# Designing a minibinder against a HigA antidote protein

A lone tyrosine sits on one helix of the target site, near a lysine, a leucine and an aspartate. Beside it lie a short loop and a stretch that mixes acidic and hydrophobic side chains. The target is a HigA family addiction module antidote protein from Lactobacillaceae, and the binder is a helical miniprotein of 93 residues.

Target sequence: MRKIPTTKIGEVLTDEFMKPLGISEDSLATKLNIPTDKVKSILQDNLVITPDLSARLGRLFGVSRNYFLKLQEDIIRRKTTDQL

Starting binder: SAEVDRRARLFVERVVARFRRYRRQLGEDAPIEEALELLREEVERMLYYEGIPAELFDPQALVDLDYPELSEEEFLARLQEELFRQYRAALEQ

Modelled complex:
Amino acid sequence: MRKIPTTKIGEVLTDEFMKPLGISEDSLATKLNIPTDKVKSILQDNLVITPDLSARLGRLFGVSRNYFLKLQEDIIRRKTTDQL
Amino acid sequence: SAEVDRRARLFVERVVARFRRYRRQLGEDAPIEEALELLREEVERMLYYEGIPAELFDPQALVDLDYPELSEEEFLARLQEELFRQYRAALEQ
């Protein structure tokens, strides 16, 4: 019984959204109309996903505006459970 | 429609990418079944994140693809076909 792998928002964005669409960090920053440094922070899991950012990501990637908010909340719950 | 098909293809790519990441994270000595078990659990979460009711998916059909005689490549091809079918049908609801 192996531990469930830790899920990180940066990994999900990179592997499941950006790579399939061929979107680089710089292209993502342009498409979201935010600085590249902010994109790097998101991908390094150093930035909290706000409702506005989640909505922008949802429009860009064709998923619910709440997708990344729900993902973030679920990851936080898993980290709390894993630390017990 | 062409938009529905496009969204279904992108969903399938997300699930396959998730499976490949689990395979890397669990390591070469882990049975493929462990990654598949995690994947089945995560598909429901991915549907929840998208706002798609989980009852529109039939998880038994995904379990029925788990034949011991299939290679990983053959299993993935069948999984992709079944995911595409179910996601497309759910969007048409």
């Amino acid at each position: 019984m192996r531990k469930i792998p830790t899920t990180k928002i940066g990994e999900v964005l990179t592997d499941e959204f950006m790579k399939p669409l061929g979107i680089s960090e710089d292209s993502l920053a342009t498409k979201l109309n935010i600085p590249t440094d902010k994109v790097k922070s998101i991908l390094q899991d150093n930035l909290v996903i706000t409702p506005d950012l989640s909505a922008r990501l949802g429009r860009l990637f064709g998923v619910s505006r709440n997708y990344f908010l729900k993902l973030q909340e679920d990851i936080i719950r898993r980290k709390t459970t894993d630390q017990l | 429609s062409a938009e529905v098909d496009r969204r279904a293809r992108l969903f399938v790519e997300r699930v396959v990418a998730r499976f490949r990441r689990y395979r890397r994270q669990l390591g070469e000595d882990a049975p493929i079944e462990e990654a598949l078990e995690l994947l089945r659990e995560e598909v429901e979460r991915m549907l929840y994140y998208e706002g798609i009711p989980a009852e529109l998916f039939d998880p038994q059909a995904l379990v029925d693809l788990d034949y011991p005689e299939l290679s990983e490549e053959e299993f993935l091809a069948r999984l992709q076909e079944e995911l595409f079918r179910q996601y497309r049908a759910a969007l048409e609801q």

All structures and binding outcomes here are computed predictions, and none has been tested by experiment. Each trial makes one swap in the template, meaning the best binder so far, and is judged against it.

## The periphery and the target's N-terminus

Trial 1 is Ala54→Glu, in a binder loop where the alanine makes no lasting contact with the target. With this swap, the predicted verdict for binding is essentially no change. The glutamate also stays clear of the target, which probably explains why its charge matters little. Elsewhere, binder Leu26 loses touch with target Pro5 at no evident cost.

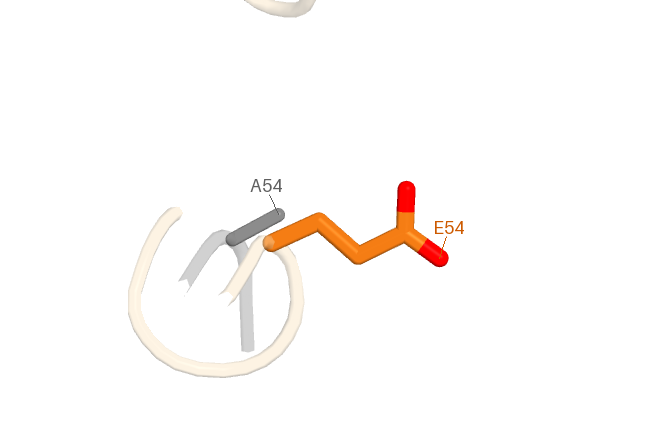
Ala54→Glu, with the old side chain gray and the new one orange; target residues, blue in the close-ups, are too distant to appear here. Here and below, any dashes link polar atoms that lie close in one sampled model; the discussion ignores those that don't recur across predictions.

Trial 2, Glu34→Tyr, replaces a helix 2 residue that lies against target Arg2 and forms a salt bridge with it. After the swap, the binder shows roughly the same predicted affinity as the template. Tyrosine keeps the contact without the charge pairing, while binder Tyr22 and Gln25 gain hydrogen bonds to target Thr7 and the Thr6 backbone. The salt bridge seems dispensable, or else these bonds compensate.

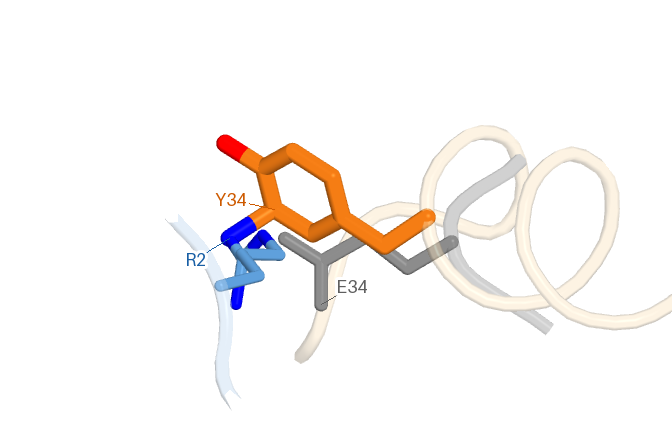
Glu34→Tyr beside target Arg2.

Trial 3 makes Leu38→Ile on helix 2, where the leucine rests on target Ile4 and Pro5. The resulting sequence is predicted to bind about as tightly as before. Isoleucine keeps Pro5 and touches target Arg2 in place of Ile4, so either hydrophobic shape appears to serve. The starting design remains the template.

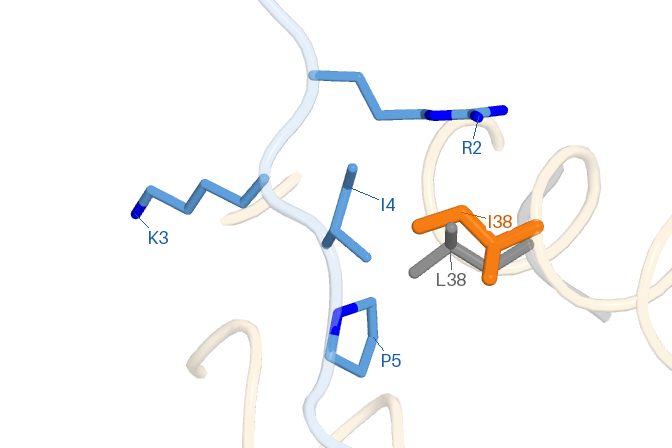
Leu38→Ile with target Arg2, Lys3, Ile4 and Pro5.

## Helix 2 and the surface around target Tyr67

Trial 4 is Tyr49→Ser. This binder tyrosine nestles against target Tyr67, Lys70, Leu71 and Asp74, and hydrogen-bonds to Asp74 and Arg78. If serine is introduced, the predicted verdict is severe impairment. The binder cannot be placed on the target with confidence, so there are no new contacts to interpret. Serine retains a hydroxyl, but presumably lacks both the ring to cover this surface and the reach to meet its polar groups.

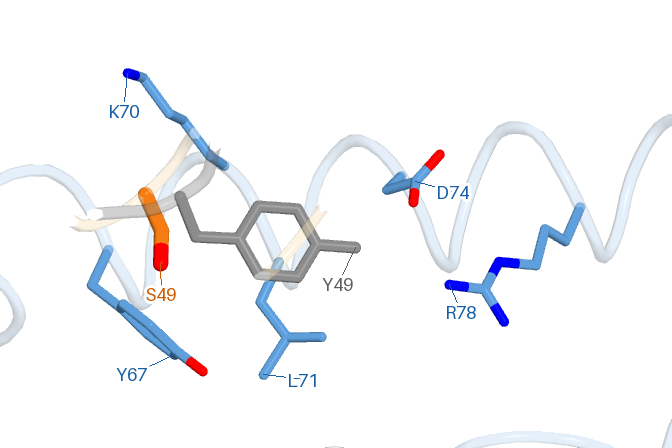
Tyr49→Ser, laid onto the earlier pose, with target Tyr67, Lys70, Leu71, Asp74 and Arg78.

Trial 5, Tyr48→Trp, alters the neighboring binder residue, which leans on target Lys70 and hydrogen-bonds to it through its own backbone. Afterward, computed affinity is about level with the template. Tryptophan preserves both interactions. A backbone bond needs no particular side chain, and either ring can plausibly lie along the lysine's carbon chain.

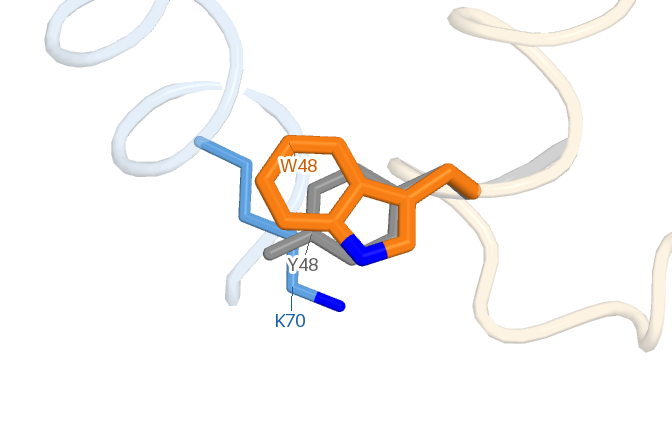
Tyr48→Trp next to target Lys70.

Trial 6 makes Arg45→Gln on helix 2. The arginine lies against target Arg78, bringing two positive charges close together. The glutamine variant is predicted to bind more loosely. Its shorter side chain only grazes target Asp74 and Arg78. The lost packing, or a lost attraction to Asp74, may outweigh any relief from repulsion. A like-charge pair is therefore not automatically a defect.

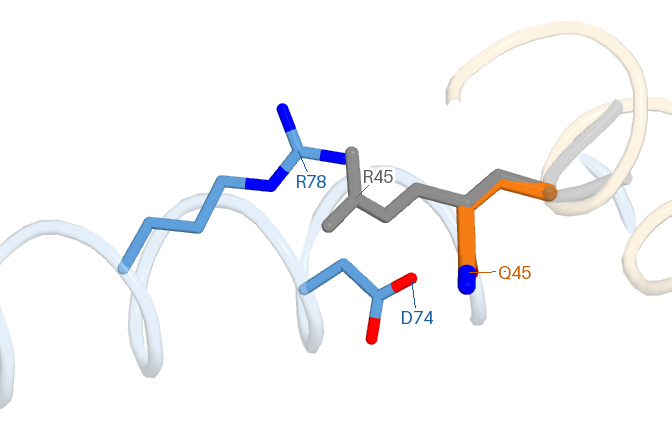
Arg45→Gln near target Asp74 and Arg78.

## Along helix 1, and out to helix 3

Trial 7, Leu26→His, changes a helix 1 leucine that touches target Pro5. With histidine here, the modelled verdict is a large impairment. The new residue has no stable target contact, and binder Gln25 also comes away from Pro5. A more polar ring may suit this hydrophobic spot poorly. However, the Leu26 contact vanished harmlessly in trial 1, so the contacts do not fully explain a loss this large.

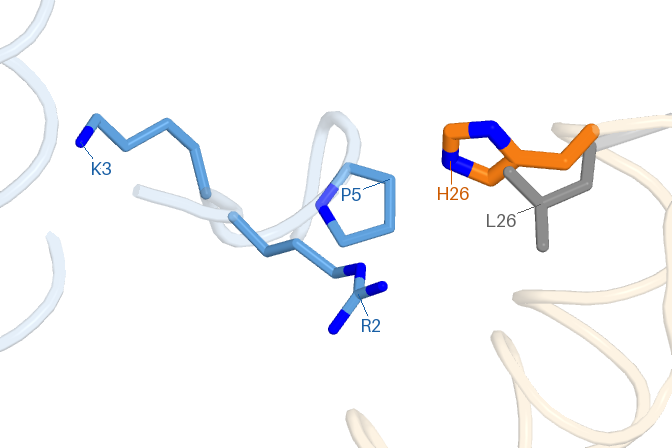
Leu26→His with target Arg2, Lys3 and Pro5.

Trial 8 is Arg14→Tyr, at a helix 1 position where arginine lies across target Glu16 and Phe17. After this swap, the binder shows a predicted gain in affinity. The tyrosine settles against target Phe17, Phe61 and Val63 and hydrogen-bonds to the Phe61 backbone. Binder Arg7 gains a bond to the backbone of target Gly62, and binder Glu50 reaches target Val63, although contacts such as the salt bridge from binder Arg21 to target Asp15 lapse.

The likely lesson is that a hydrophobic patch edged by accessible backbone suits an aromatic ring with a polar tip better than a charged chain. Tyr14 is carried forward in the new template.

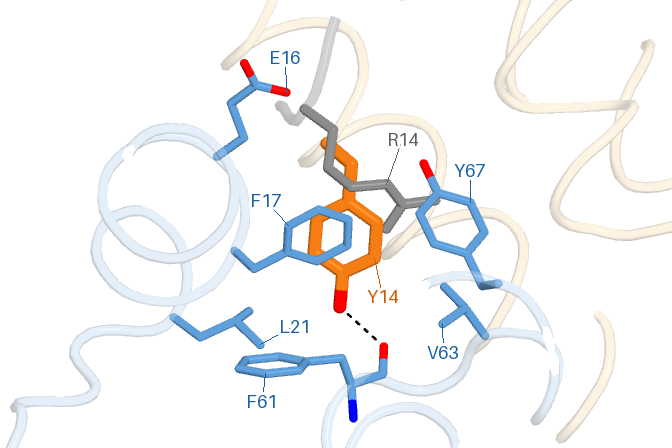
Arg14→Tyr among target Glu16, Phe17, Leu21, Phe61, Val63 and Tyr67.

Trial 9, Glu13→Lys, reverses the charge of a helix 1 residue that now just brushes target Pro20. The lysine-containing sequence is expected to bind with much the same tightness. Lysine skims target Pro20 and Leu21, and neither offers a charged partner, which may be why the sign makes little difference.

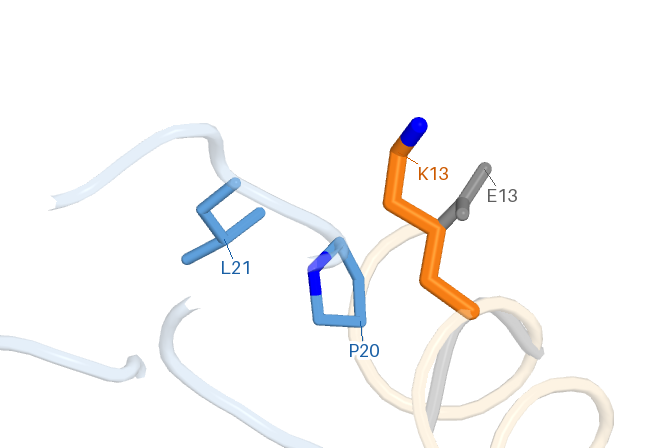
Glu13→Lys near target Pro20 and Leu21.

Trial 10 makes Asp64→Arg on binder helix 3, where the aspartate has no consistent target contact. If arginine is introduced, the computed verdict is no real change. It too remains away from the target, so the position seems to lie outside the interface.

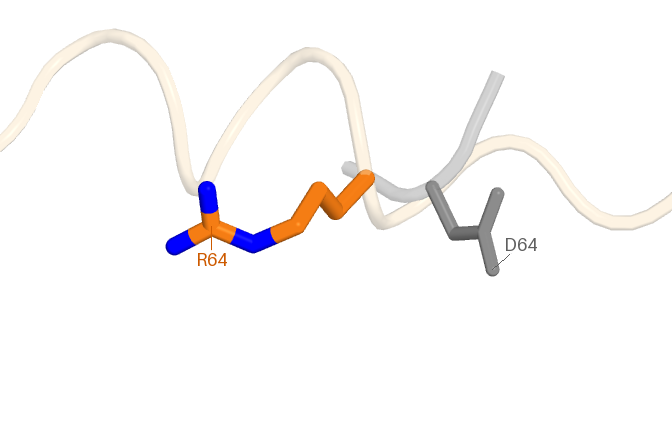
Asp64→Arg, with no target residue near enough to draw.

Trial 11 returns to helix 1 with Gln25→Asn. The glutamine lightly touches target Pro5 and Thr6. Following the swap, predicted affinity falls below that of the template. Asparagine, one carbon shorter, keeps only a faint contact with Pro5, while binder Arg45 gains a salt bridge to target Asp74. Shorter reach or asparagine's weaker helix preference could be responsible, but the contacts alone do not account for the loss.

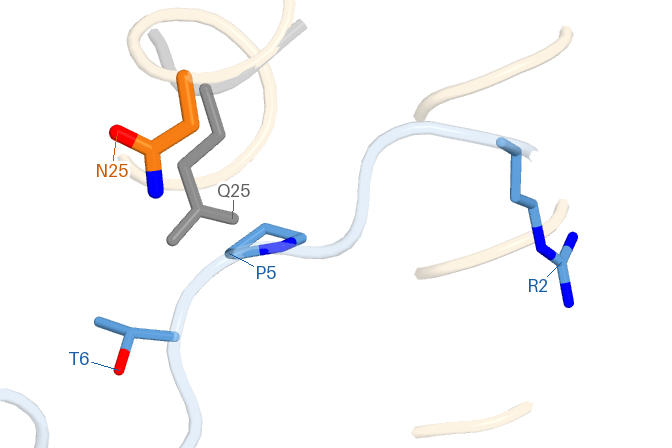
Gln25→Asn with target Arg2, Pro5 and Thr6.

Trial 12 is Arg21→Tyr. This helix 1 arginine touches target Thr6, Glu11 and Glu16 and forms a salt bridge with Glu16. The sequence carrying tyrosine is predicted to bind far more loosely. The pose shifts, and the ring lands on target Lys19 and Pro20. Binder Arg7 and Tyr14 lose their bonds to the target backbone, and binder Glu42 ends up near the like charge of target Glu16. The arginine probably holds the helix in register against the acidic stretch. The same substitution can thus have opposite effects two helical turns apart, as the facing surface changes.

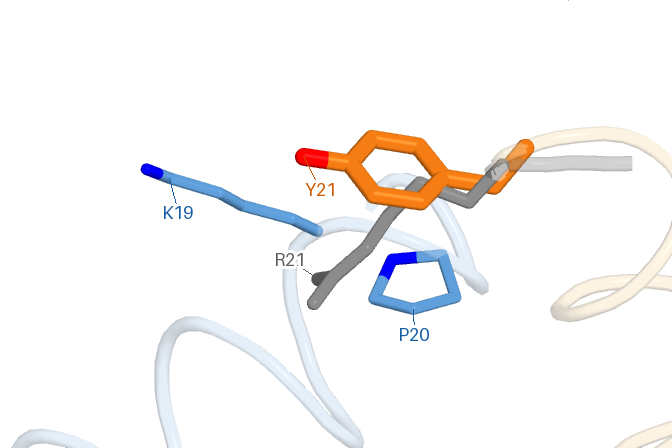
Arg21→Tyr, with the old binder laid onto the new pose, near target Lys19 and Pro20.

## Helices 1 and 2 across the site

Trial 13 makes Tyr49→Asn on helix 2. In the current template, the tyrosine still contacts target Tyr67, Lys70, Leu71 and Asp74, with a hydrogen bond to Asp74. With asparagine, the predicted verdict is impairment. Of those partners only Tyr67 remains, though the residue's backbone now bonds to target Ser64, and binder Arg6 bonds to the backbone of target Arg59 and Leu60. Together with the serine trial, this suggests that a small polar side chain cannot replace the ring's broad coverage.

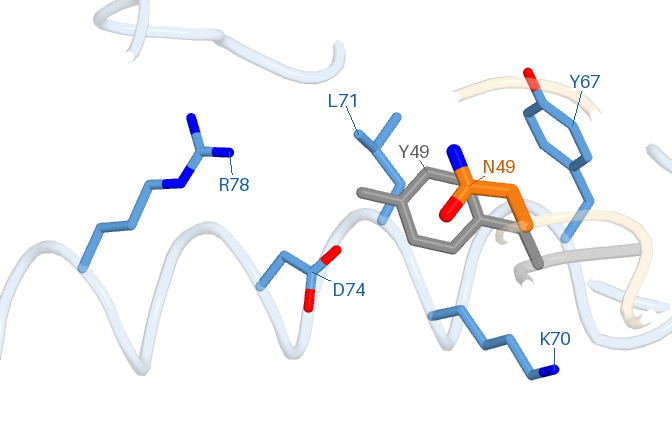
Tyr49→Asn with target Tyr67, Lys70, Leu71, Asp74 and Arg78.

Trial 14, Ala17→Ile, enlarges a helix 1 residue that sits against target Glu16. After the swap, the binder shows a loss in modelled affinity. Isoleucine touches both Glu16 and target Pro20, but binder Leu10 loses target Leu21 and binder Tyr14 loses its packing against target Phe61. The branched side chain may prop the helix away from the surface, gaining local contact at its neighbors' expense.

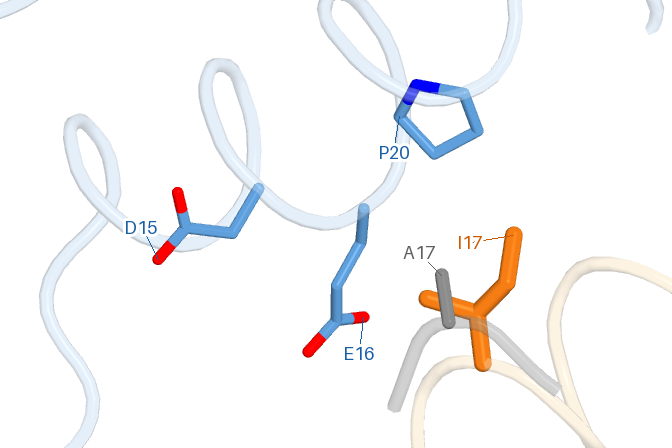
Ala17→Ile facing target Asp15, Glu16 and Pro20.

Trial 15 is Arg7→Thr, early in helix 1, where the arginine hydrogen-bonds to the backbone of target Gly62. The threonine variant is expected to bind less tightly. It makes only glancing contact with Gly62, and binder Leu10 parts from target Leu21. Threonine is probably too short to supply the bond that steadies this end of the helix.

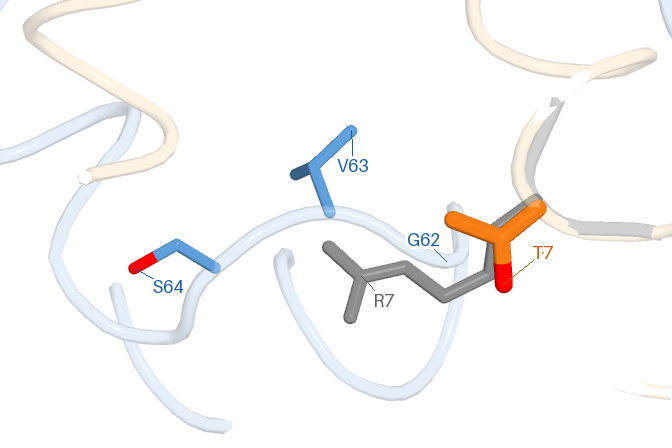
Arg7→Thr beside target Gly62, Val63 and Ser64.

Trial 16, Gln25→Glu, revisits the binder glutamine that grazes target Pro5 and Thr6. If glutamate is introduced, the computed verdict is little or no change. It rests against Pro5. Glutamate matches glutamine in length and is likewise comfortable in a helix, whereas asparagine differs on both counts, so these properties seem to matter more here than charge.

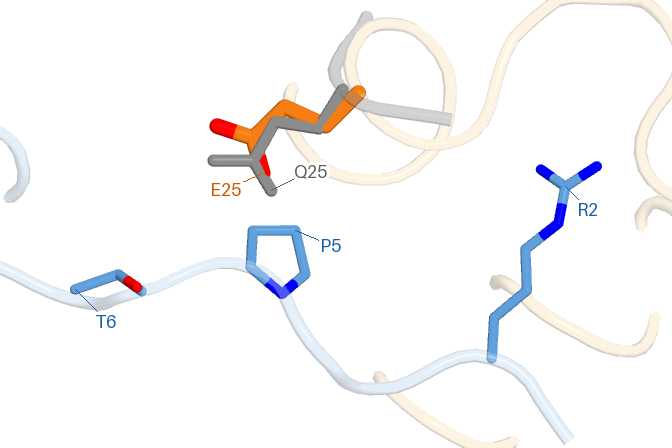
Gln25→Glu with target Arg2, Pro5 and Thr6.

Trial 17 makes Glu42→His on helix 2. This glutamate paired with target Arg78 in the starting design, but has no persistent target contact in the template. After the swap, the binder shows higher predicted affinity. The pose shifts and histidine lies against target Glu16. Binder Arg6 bonds to the backbone of target Arg59 and Leu60, and binder Arg7 closes onto target Gly62, while binder Ala17 and Arg18 give up their packing against Glu16.

Replacing an acid with a largely neutral ring plausibly lets helix 2 approach the acidic stretch. The Arg6 bonds also appeared in trial 13, so they alone do not ensure a gain. His42 is carried forward.

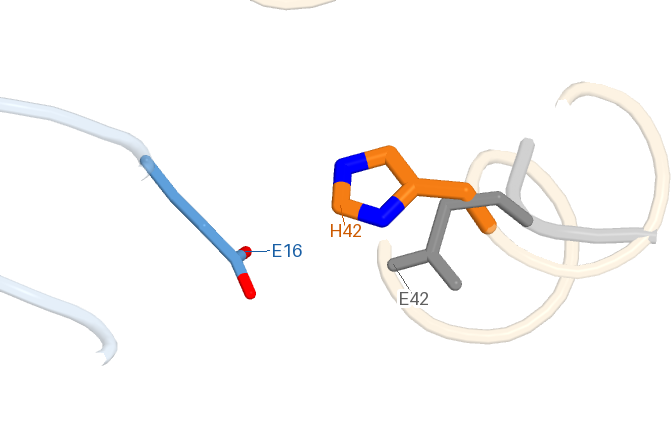
Glu42→His, with the old binder laid onto the new pose, beside target Glu16.

## What the target asks of a binder

The best design overall combines Arg14→Tyr and Glu42→His. It is predicted to bind far better than the starting design, and its interface is modelled with confidence.

Final binder: SAEVDRRARLFVEYVVARFRRYRRQLGEDAPIEEALELLREHVERMLYYEGIPAELFDPQALVDLDYPELSEEEFLARLQEELFRQYRAALEQ

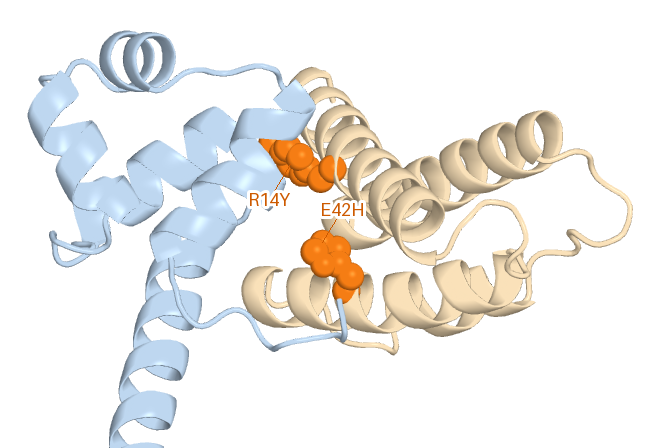
The final complex, with the target pale blue, the binder pale orange and the side chains that differ from the start as orange spheres.

The predictions favor two aromatic anchors with polar tips. Binder Tyr14 covers target Phe17, Pro20, Leu21 and Phe61 and bonds to the Phe61 backbone. Binder Tyr49 covers target Tyr67, Lys70 and Leu71 and bonds to Asp74. Binder Leu10 and Glu50 extend these patches, touching target Leu21 and target Val63 and Tyr67, respectively.

Around the anchors, the models favor long hydrogen-bond donors at binder positions 6 and 7, where arginines reach the target backbone at Arg59, Leu60 and Gly62. The acidic stretch suits positive charge, with binder Arg18 pairing with target Glu16 and binder Arg21 with target Asp15. Histidine is preferred to glutamate at binder position 42, and a small alanine suits position 17. Binder positions 13, 34, 38, 48, 54 and 64 tolerate the swaps tried.

The predictions argue against small polar residues at binder position 49, tyrosine in place of Arg21, branched bulk at 17, histidine in place of Leu26, and shorter side chains at 7, 25 and 45.